# Substitutions in a minibinder against a polymerase beta nucleotidyltransferase domain

The binder covers a largely helical surface near the C-terminus of its target, a polymerase beta nucleotidyltransferase domain-containing protein from Puniceicoccales. Aromatic side chains run along this surface, interspersed with charged and polar ones. All structures and outcomes here are computational predictions of binding, not measurements.

Target sequence: MSFPKLSNFFEQQSDVCVAFLFGSRARGEAKASDWDFAVCFNGMPGSRLDDLARLERLRAALASVLSSREDCIDLVDLKRAPLNLCITVAEEGEILKGAETLELFRFYQRAWSLQEEFHFRKVNGL

Starting binder, 93 residues: SAIEEIARILRESESMDEAAERVLRSPDKRELLEAFVELVRRGEVSLREFQAFHKALLRASFALGSLSVAEALRGFSRKGWEVGEEVLLRKQQ

Predicted starting complex, target first:
């Protein structure tokens, strides 16, 4: 089923340009206990502490919206995430914000370009 | 004609994975992929449909494992991402 409450929440977050739900709840698993979100923030990155504080405030707000404990919310910054996690989000993630945006398009381009290059090199024996 | 053929493949296939396999197994795969990109440029294929088809092509390419297929996918990806960005920038005007 769709997640209109979460989509509405992220639409209120002016500093978030892309948001995904991924993991077991995006796959529709009945016994999921954790929420896994992945986001791209717009604008220039702040200091490391400022970036972490932004993620923590977002996690707390999500926990409130979901009536969940904060330790059940996992939040990933897609601009800092390793490639394999970006690919997982691209493959199974449910888009909550940023459909048809340039930022989402560039996220998919990043996630798939390295995987395509690996495939091409493997087929060529490199 | 390549435009008509890729449109037919998309309509007749039960899934994007089926369509991708049909395209990549075709001797005309490069022409069909170029035609698909043209449908994206024209707005006849949505960017969401483009992304779904691209994912299906990648899956099919890994399964087939041939150089010809890998080269065709690489060409498609380069042009498809350019065209998709152009379409997005027009929409944001």
């Amino acid at each position: 089923m769709s997640f209109p409450k979460l989509s509405n929440f992220f639409e209120q977050q002016s500093d978030v340009c892309v948001a995904f739900l991924f993991g077991s709840r995006a796959r529709g698993e009945a016994k999921a206990s954790d929420w896994d979100f992945a986001v791209c923030f717009n604008g220039m990155p702040g200091s490391r502490l400022d970036d972490l504080a932004r993620l923590e405030r977002l996690r707390a707000a999500l926990a409130s919206v979901l009536s969940s404990r904060e330790d059940c919310i996992d939040l990933v910054d897609l601009k800092r995430a390793p490639l394999n996690l970006c690919i997982t989000v691209a493959e199974e993630g449910e888009i909550l914000k940023g459909a048809e945006t340039l930022e989402l398009f560039r996220f998919y381009q990043r996630a798939w370009s390295l995987q395509e290059e690996f495939h091409f090199r493997k087929v060529n024996g490199l | 004609s390549a435009i008509e053929e890729i449109a037919r493949i998309l309509r007749e296939s039960e899934s994007m994975d089926e369509a991708a396999e049909r395209v990549l197994r075709s001797p005309d795969k490069r022409e069909l992929l170029e035609a698909f990109v043209e449908l994206v440029r024209r707005g006849e294929v949505s960017l969401r449909e483009f992304q779904a088809f691209h994912k299906a092509l990648l899956r099919a390419s890994f399964a087939l494992g041939s150089l010809s297929v890998a080269e065709a996918l690489r060409g498609f990806s380069r042009k498809g991402w350019e065209v998709g960005e152009e379409v997005l920038l027009r929409k944001q005007q």

The binder initially lays helices 4 and 5 across the target's F105, Y108, W112, H119 and F120. Each design is made from, and compared with, the best one so far, called the incumbent. Substitutions always refer to the binder.

## Design 1: L47M, R48Y, F62K

With L47M, R48Y and F62K, all in helix 4, the design ranks better than the start. L47 only grazes the target's F105, whereas M47 packs against F105 and E100 and forms a backbone hydrogen bond with E100. Y48 reaches the target's I95, where R48 has no stable partner. K62 preserves the packing on the target's H119 and adds a hydrogen bond to Q115. Any of these gains could contribute, and all three substitutions are carried forward.

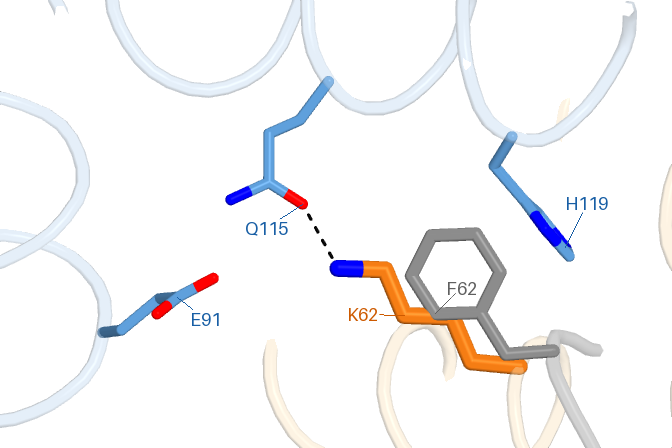
F62K beside the target's E91, Q115 and H119, with the old side chain gray, the new one orange and target residues blue. Throughout, dashed lines are the polar contacts of just the one model drawn; the text goes by what most predictions agree on, which may be fewer bonds.

## Design 2: L58M

L58M, in helix 4, ranks far worse than the incumbent. Leucine rests on the target's W112, while methionine packs on E116 instead, and the binder's L67 loses contact with F120 and N124. Both side chains are hydrophobic, so the branched shape of leucine probably matters for fitting against the tryptophan ring.

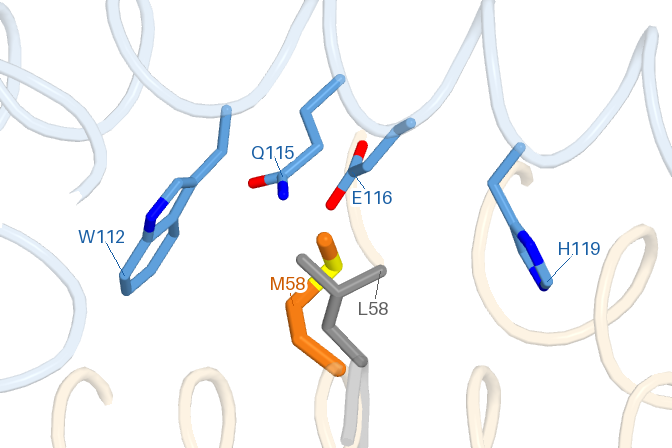
L58M with the target's W112, Q115, E116 and H119.

## Design 3: R74L

The design carrying R74L in helix 5 ranks worse. Arginine both packs on the target's F120 and forms a salt bridge with E117. Leucine retains only the packing, which suggests that the positive charge is useful beside this acidic residue.

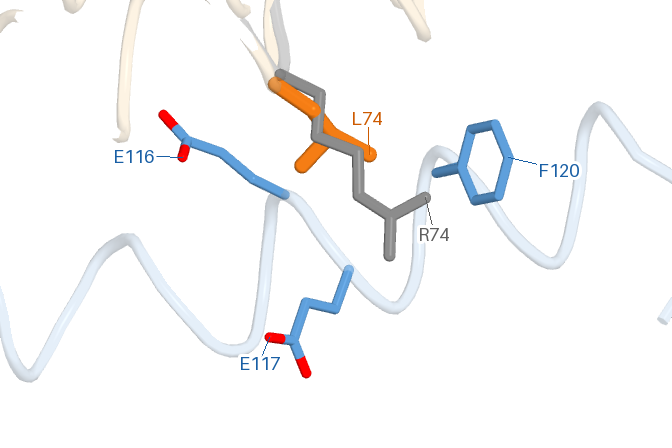
R74L with the target's E116, E117 and F120.

## Design 4: F50R, G65W, W81I

Together, F50R, G65W and W81I rank far worse, and the binder cannot be placed reliably. In the incumbent, F50 in helix 4 touches the target's F105, and W81 in helix 5 spans F105, Y108, Q109 and W112. Removing both rings plausibly strips the aromatic patch of its partners. G65, in the connecting loop near the target's V123, may also lack room for tryptophan.

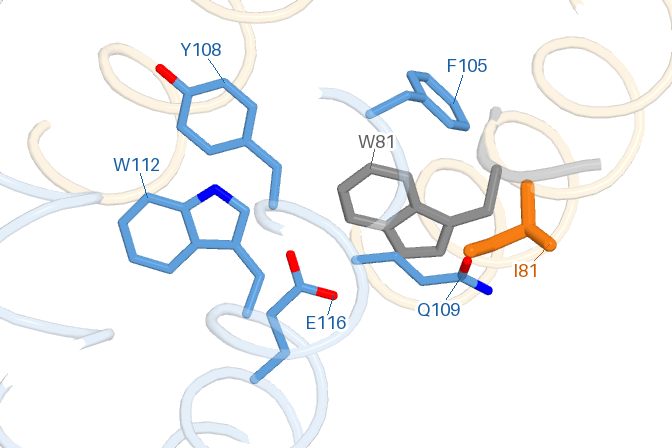
W81I laid onto the incumbent's pose, with the target's F105, Y108, Q109, W112 and E116.

## Design 5: L67P, G84A

Substituting L67P and G84A in helix 5 gives a design that ranks worse. L67 covers the target's F120, V123 and N124, but proline reaches only V123. A84 packs on the target's F105, which glycine scarcely meets, while the binder's F50 loses that contact. Reduced coverage at position 67 is one possible cause, though the substitutions are not tested separately.

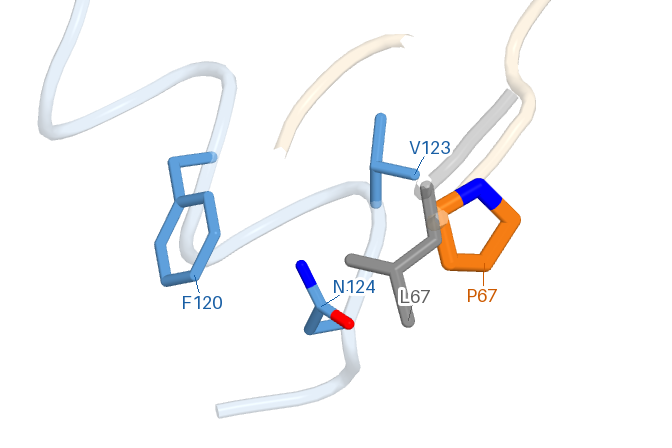
L67P with the target's F120, V123 and N124.

## Design 6: A70S, E71R, E85Y

A70S, E71R and E85Y, all in helix 5, rank worse as a set. Positions 70 and 71 lose their faint contact with the target's F120. Y85 packs on the target's L102, F105 and R106, but gives up glutamate's salt bridge to R106. The binder also shifts, separating its Y48 from I95 and its Q51 from Y108, so the added local packing may come at the expense of fit elsewhere.

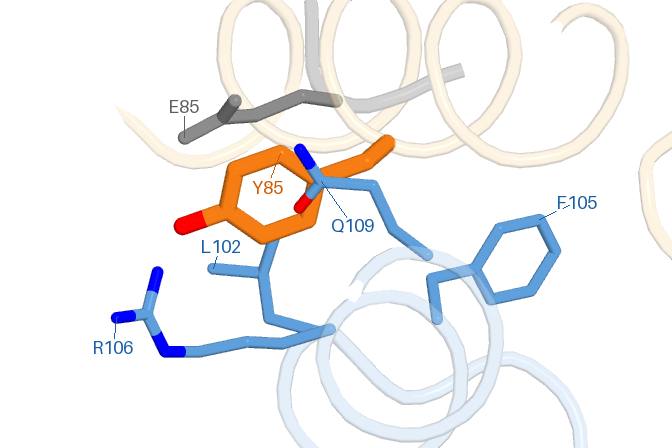
E85Y with the target's L102, F105, R106 and Q109.

## Design 7: L58G, S61A, R74L

The combination of L58G, S61A and R74L ranks far worse and yields no dependable binding pose. It removes the leucine that lies on the target's W112, the helix 4 hydroxyl that can hydrogen-bond to H119, and the charge that pairs with E117. Glycine may also destabilize helix 4. Since R74L alone causes a smaller decline, the other substitutions probably add to the damage.

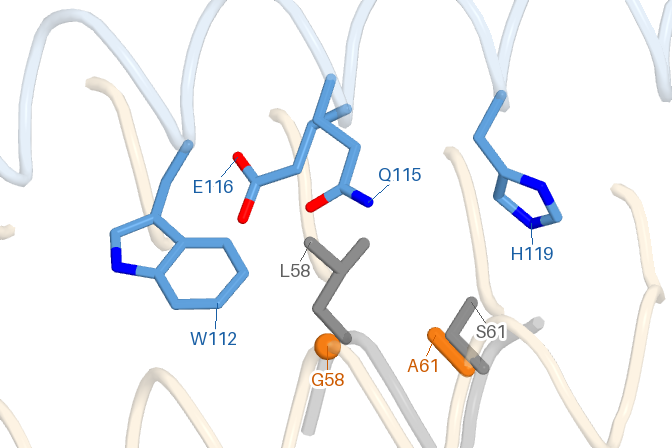
L58G and S61A with the target's W112, Q115, E116 and H119.

## Design 8: S61H

On its own, S61H ranks far worse, leaving the binder's position on the target unresolved. Serine packs against the target's H119 and hydrogen-bonds to it. Histidine can also form hydrogen bonds, but its ring is much larger, and crowding at this close contact is a likely explanation.

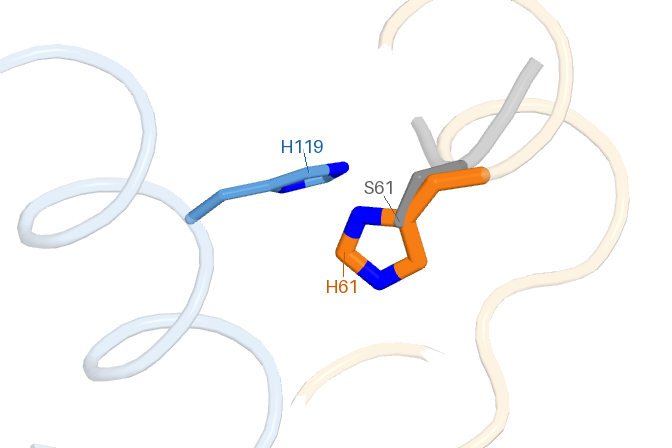
S61H with the target's H119.

## Design 9: Y48R, K62Q

When Y48R and K62Q are combined, the design ranks far worse. Returning to arginine at position 48 replaces packing on the target's I95 with glancing contacts. Q62 stays on the target's H119 but lacks lysine's hydrogen bond to Q115, and the binder's L67 comes away from V123 and N124. Contacts thin at both ends of the interface, so neither substitution can be singled out.

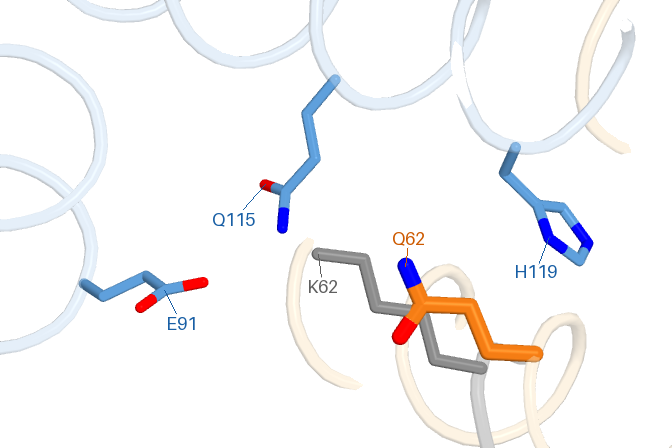
K62Q with the target's E91, Q115 and H119.

## Design 10: E34S, Q51Y

E34S with Q51Y ranks far better. Position 34, in helix 3, has no persistent target contact before or after. In helix 4, Q51 packs only on the target's Y108, whereas Y51 reaches I95, L104, F105 and Y108. An aromatic ring suits this nonpolar cluster and is the likelier source of the gain, although an indirect effect of E34S is not excluded. Both substitutions enter the incumbent.

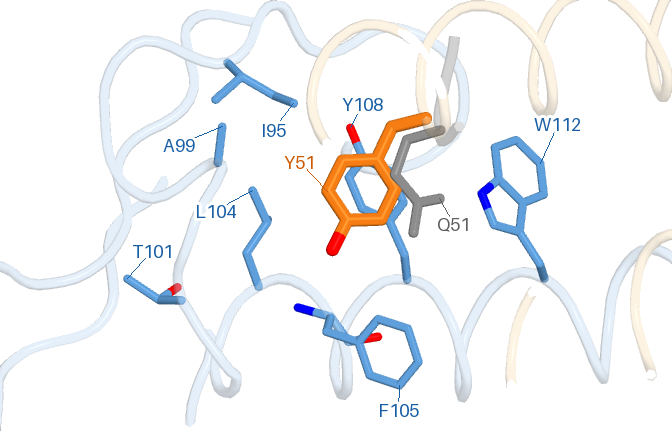
Q51Y with the target's I95, A99, T101, L104, F105, Y108 and W112.

## Design 11: K55D, L67D, L73R

The design with K55D, L67D and L73R ranks far worse. K55, in helix 4, packs on the target's W112 and hydrogen-bonds to the G93 backbone, while D55 only brushes A90 and E91. D67 loses leucine's packing on F120, V123 and N124. R73, in helix 5, gains a salt bridge to the target's E116, but this apparently cannot offset placing short, acidic side chains at two packing sites.

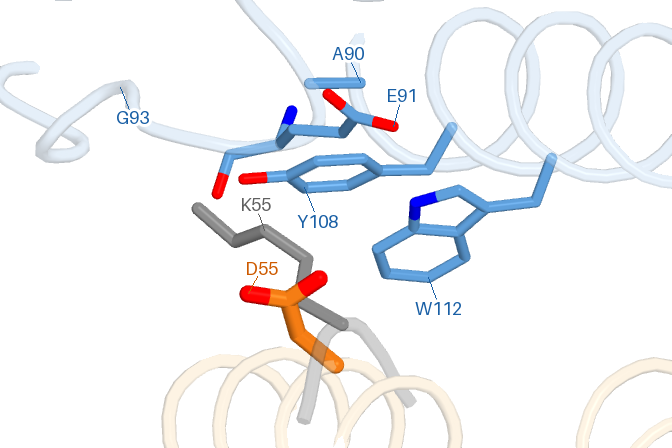
K55D with the target's A90, E91, G93, Y108 and W112.

## Design 12: K55E, S77N, W81F

K55E, S77N and W81F together rank worse. E55 trades the bond to the target's G93 for packing on A90 and Y108 and a hydrogen bond to W112. N77, in helix 5, keeps serine's hydrogen bond to the target's E116. The smaller F81 retains Q109 and W112 but no longer reaches F105 or Y108. That lost coverage may matter, as may a negative charge at position 55 near the target's E91.

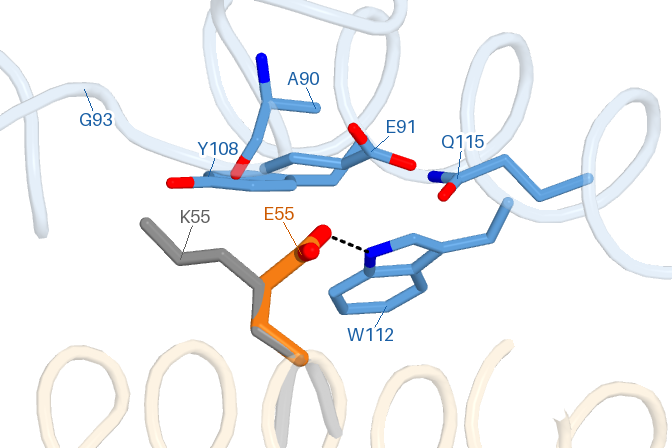
K55E with the target's A90, E91, G93, Y108, W112 and Q115.

## Design 13: Y51H, K62M, E85H

With Y51H, K62M and E85H, the ranking is about the same, and the incumbent stays. H51 keeps the target's F105 and Y108 but loses I95 and L104. M62 still packs on H119, without the salt bridge that lysine makes to the target's E91 in this incumbent. H85 remains on F105 and replaces a salt bridge to R106 with a hydrogen bond. Neither salt bridge appears essential, and a smaller ring may suffice at position 51, though compensating effects are possible.

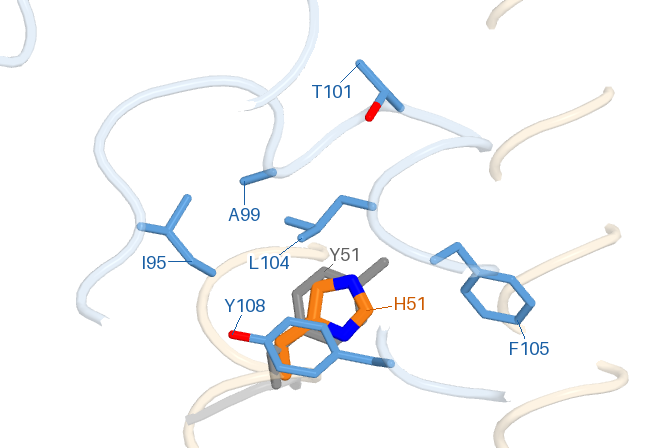
Y51H with the target's I95, A99, T101, L104, F105 and Y108.

## Design 14: Y51E, L88Q, Q92S

Introducing Y51E, L88Q and Q92S produces a design that ranks far worse, with no credible placement on the target. The incumbent's Y51 and, in helix 5, L88 both pack on the target's F105, with L88 also meeting E100 and L102. Charged or polar replacements probably suit this patch poorly. Q92 makes only marginal contact with L102, so it has less to lose.

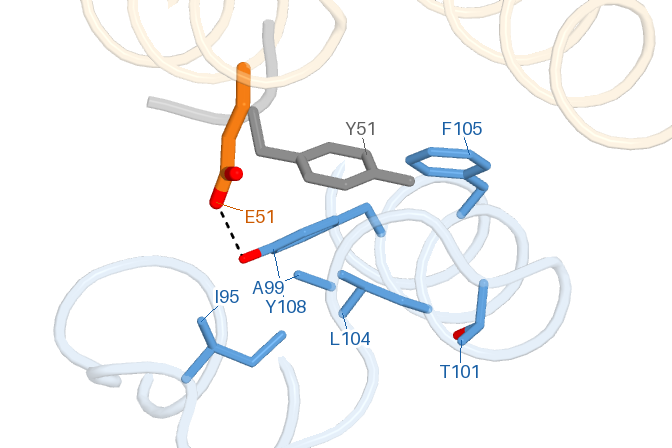
Y51E with the target's I95, A99, T101, L104, F105 and Y108.

## Design 15: G65M, W81E

The pair G65M and W81E ranks worse. M65 adds packing on the target's H119 and V123, but the binder's S61 loses its hold on H119, and L67 leaves F120. E81 touches only the target's Q109, abandoning F105, Y108 and W112. Lost aromatic packing at position 81 and displacement around the enlarged loop residue are both plausible causes.

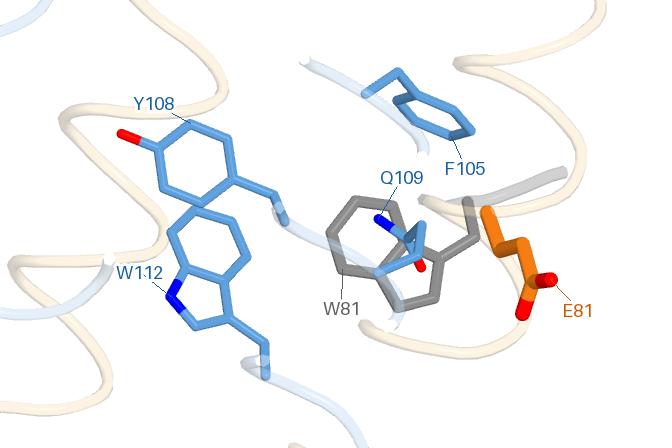
W81E with the target's F105, Y108, Q109 and W112.

## Design 16: G65F, R74E, L88K

G65F, R74E and L88K rank far worse, and the predicted pose is too uncertain to interpret. R74E replaces the partner of the target's E117 with a like charge. L88K introduces a charge where leucine packs on L102 and F105, and G65F adds bulk to the loop near V123. Each could impair the fit.

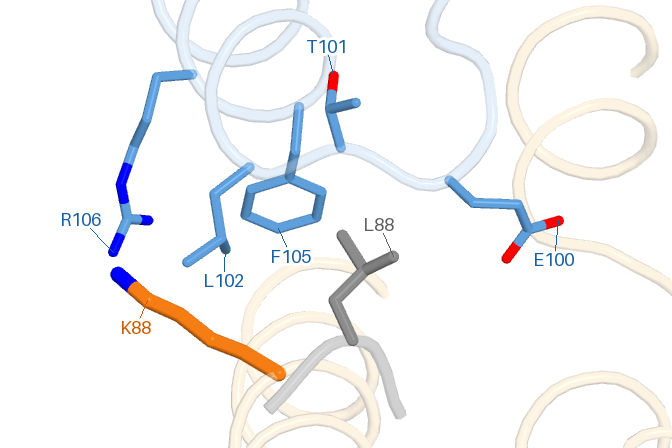
L88K laid onto the incumbent's pose, with the target's E100, T101, L102, F105 and R106.

## Design 17: L67K, E71Q

L67K and E71Q leave the ranking essentially unchanged and are not carried forward. K67 keeps the target's V123 and N124 but loses F120, and Q71 also loosens its contact with F120. Lysine's long aliphatic stem may supply enough of leucine's packing, which proline and aspartate at this position do not.

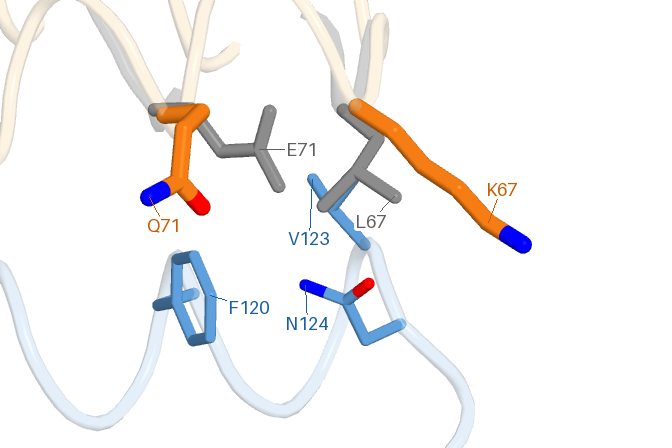
L67K and E71Q with the target's F120, V123 and N124.

## Design 18: K55V

K55V ranks better and becomes the incumbent. Valine gives up lysine's contacts with the target's G93 and W112 and packs on E91 and Y108. Elsewhere in the binder, R59 gains a hydrogen bond to the E91 backbone, K62 bonds to Q115, and F50 returns to F105, although Y51 loses I95 and some other contacts lapse. A compact nonpolar side chain may seat helix 4 more comfortably than the charged ones tried here.

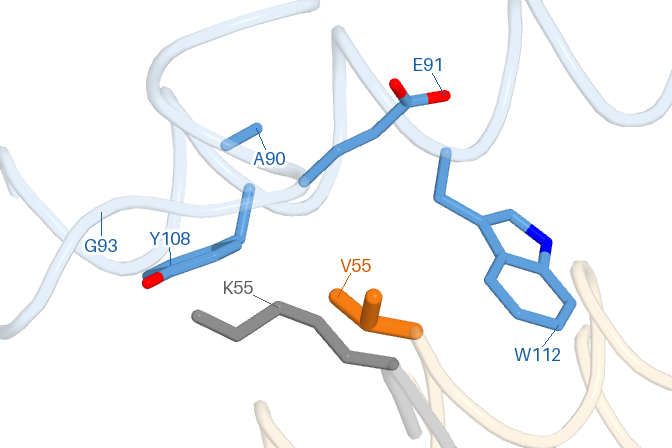
K55V with the target's A90, E91, G93, Y108 and W112.

## Design 19: L88A

Shortening the side chain through L88A gives a design that ranks far worse. Alanine keeps the target's F105 but cannot reach E100 or L102. The binder's K91 and Q92 pick up those residues, yet at the far end L67 and E71 lose F120. Leucine's bulk therefore seems to help position the whole binder.

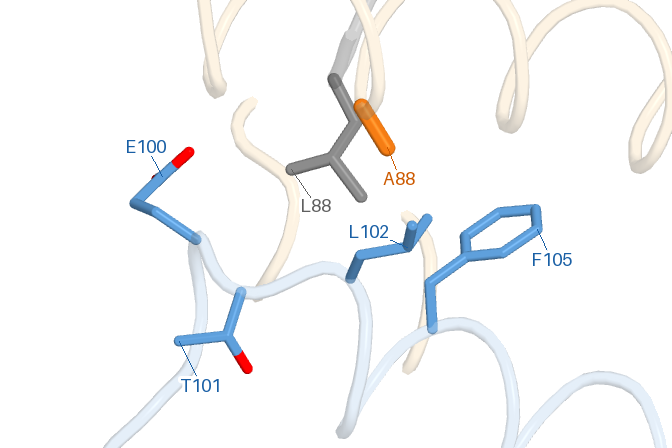
L88A with the target's E100, T101, L102 and F105.

## Final design and target preferences

The best design overall is design 18, which carries E34S, L47M, R48Y, Q51Y, K55V and F62K. It ranks far better than the start, and its interface is predicted with confidence.

Final binder: SAIEEIARILRESESMDEAAERVLRSPDKRELLSAFVELVRRGEVSMYEFYAFHVALLRASKALGSLSVAEALRGFSRKGWEVGEEVLLRKQQ

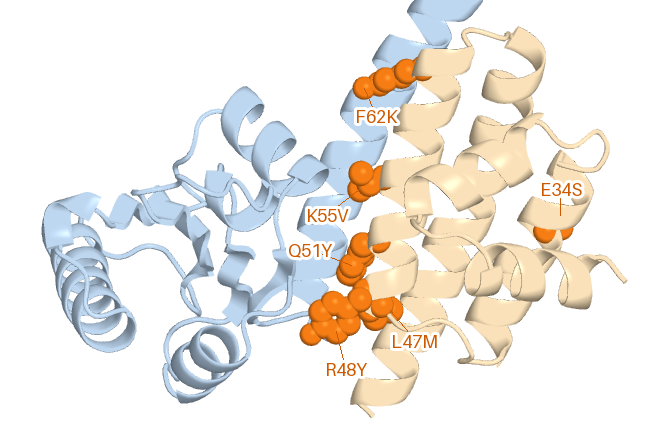
The final complex, with the target pale blue, the binder pale orange and side chains that differ from the start as orange spheres.

The predictions favor broad, well-fitted nonpolar coverage of the target's F105, Y108 and W112. The binder supplies this with a ring at position 51, tryptophan at 81, valine at 55, and leucines at 58 and 88. Single substitutions support the last three choices, while the case for the two rings rests on combined changes, as does that for M47 and Y48 near the target's A99 and I95.

Toward the target's C-terminus, the predictions favor a small hydrogen-bonding serine at 61 against H119, arginine at 74 beside E117 and F120, and a side chain at 67 long enough to reach V123 and N124. Positions 62 and 85 appear more tolerant, provided they keep contact with the target's H119 and R106, respectively.

The predictions argue against shortening L88, replacing L58 even with methionine, enlarging S61 and removing the charge of R74. Acidic residues at 51, 55, 67 or 81 and bulky residues at 65 occur only in designs that rank worse, though always alongside other substitutions.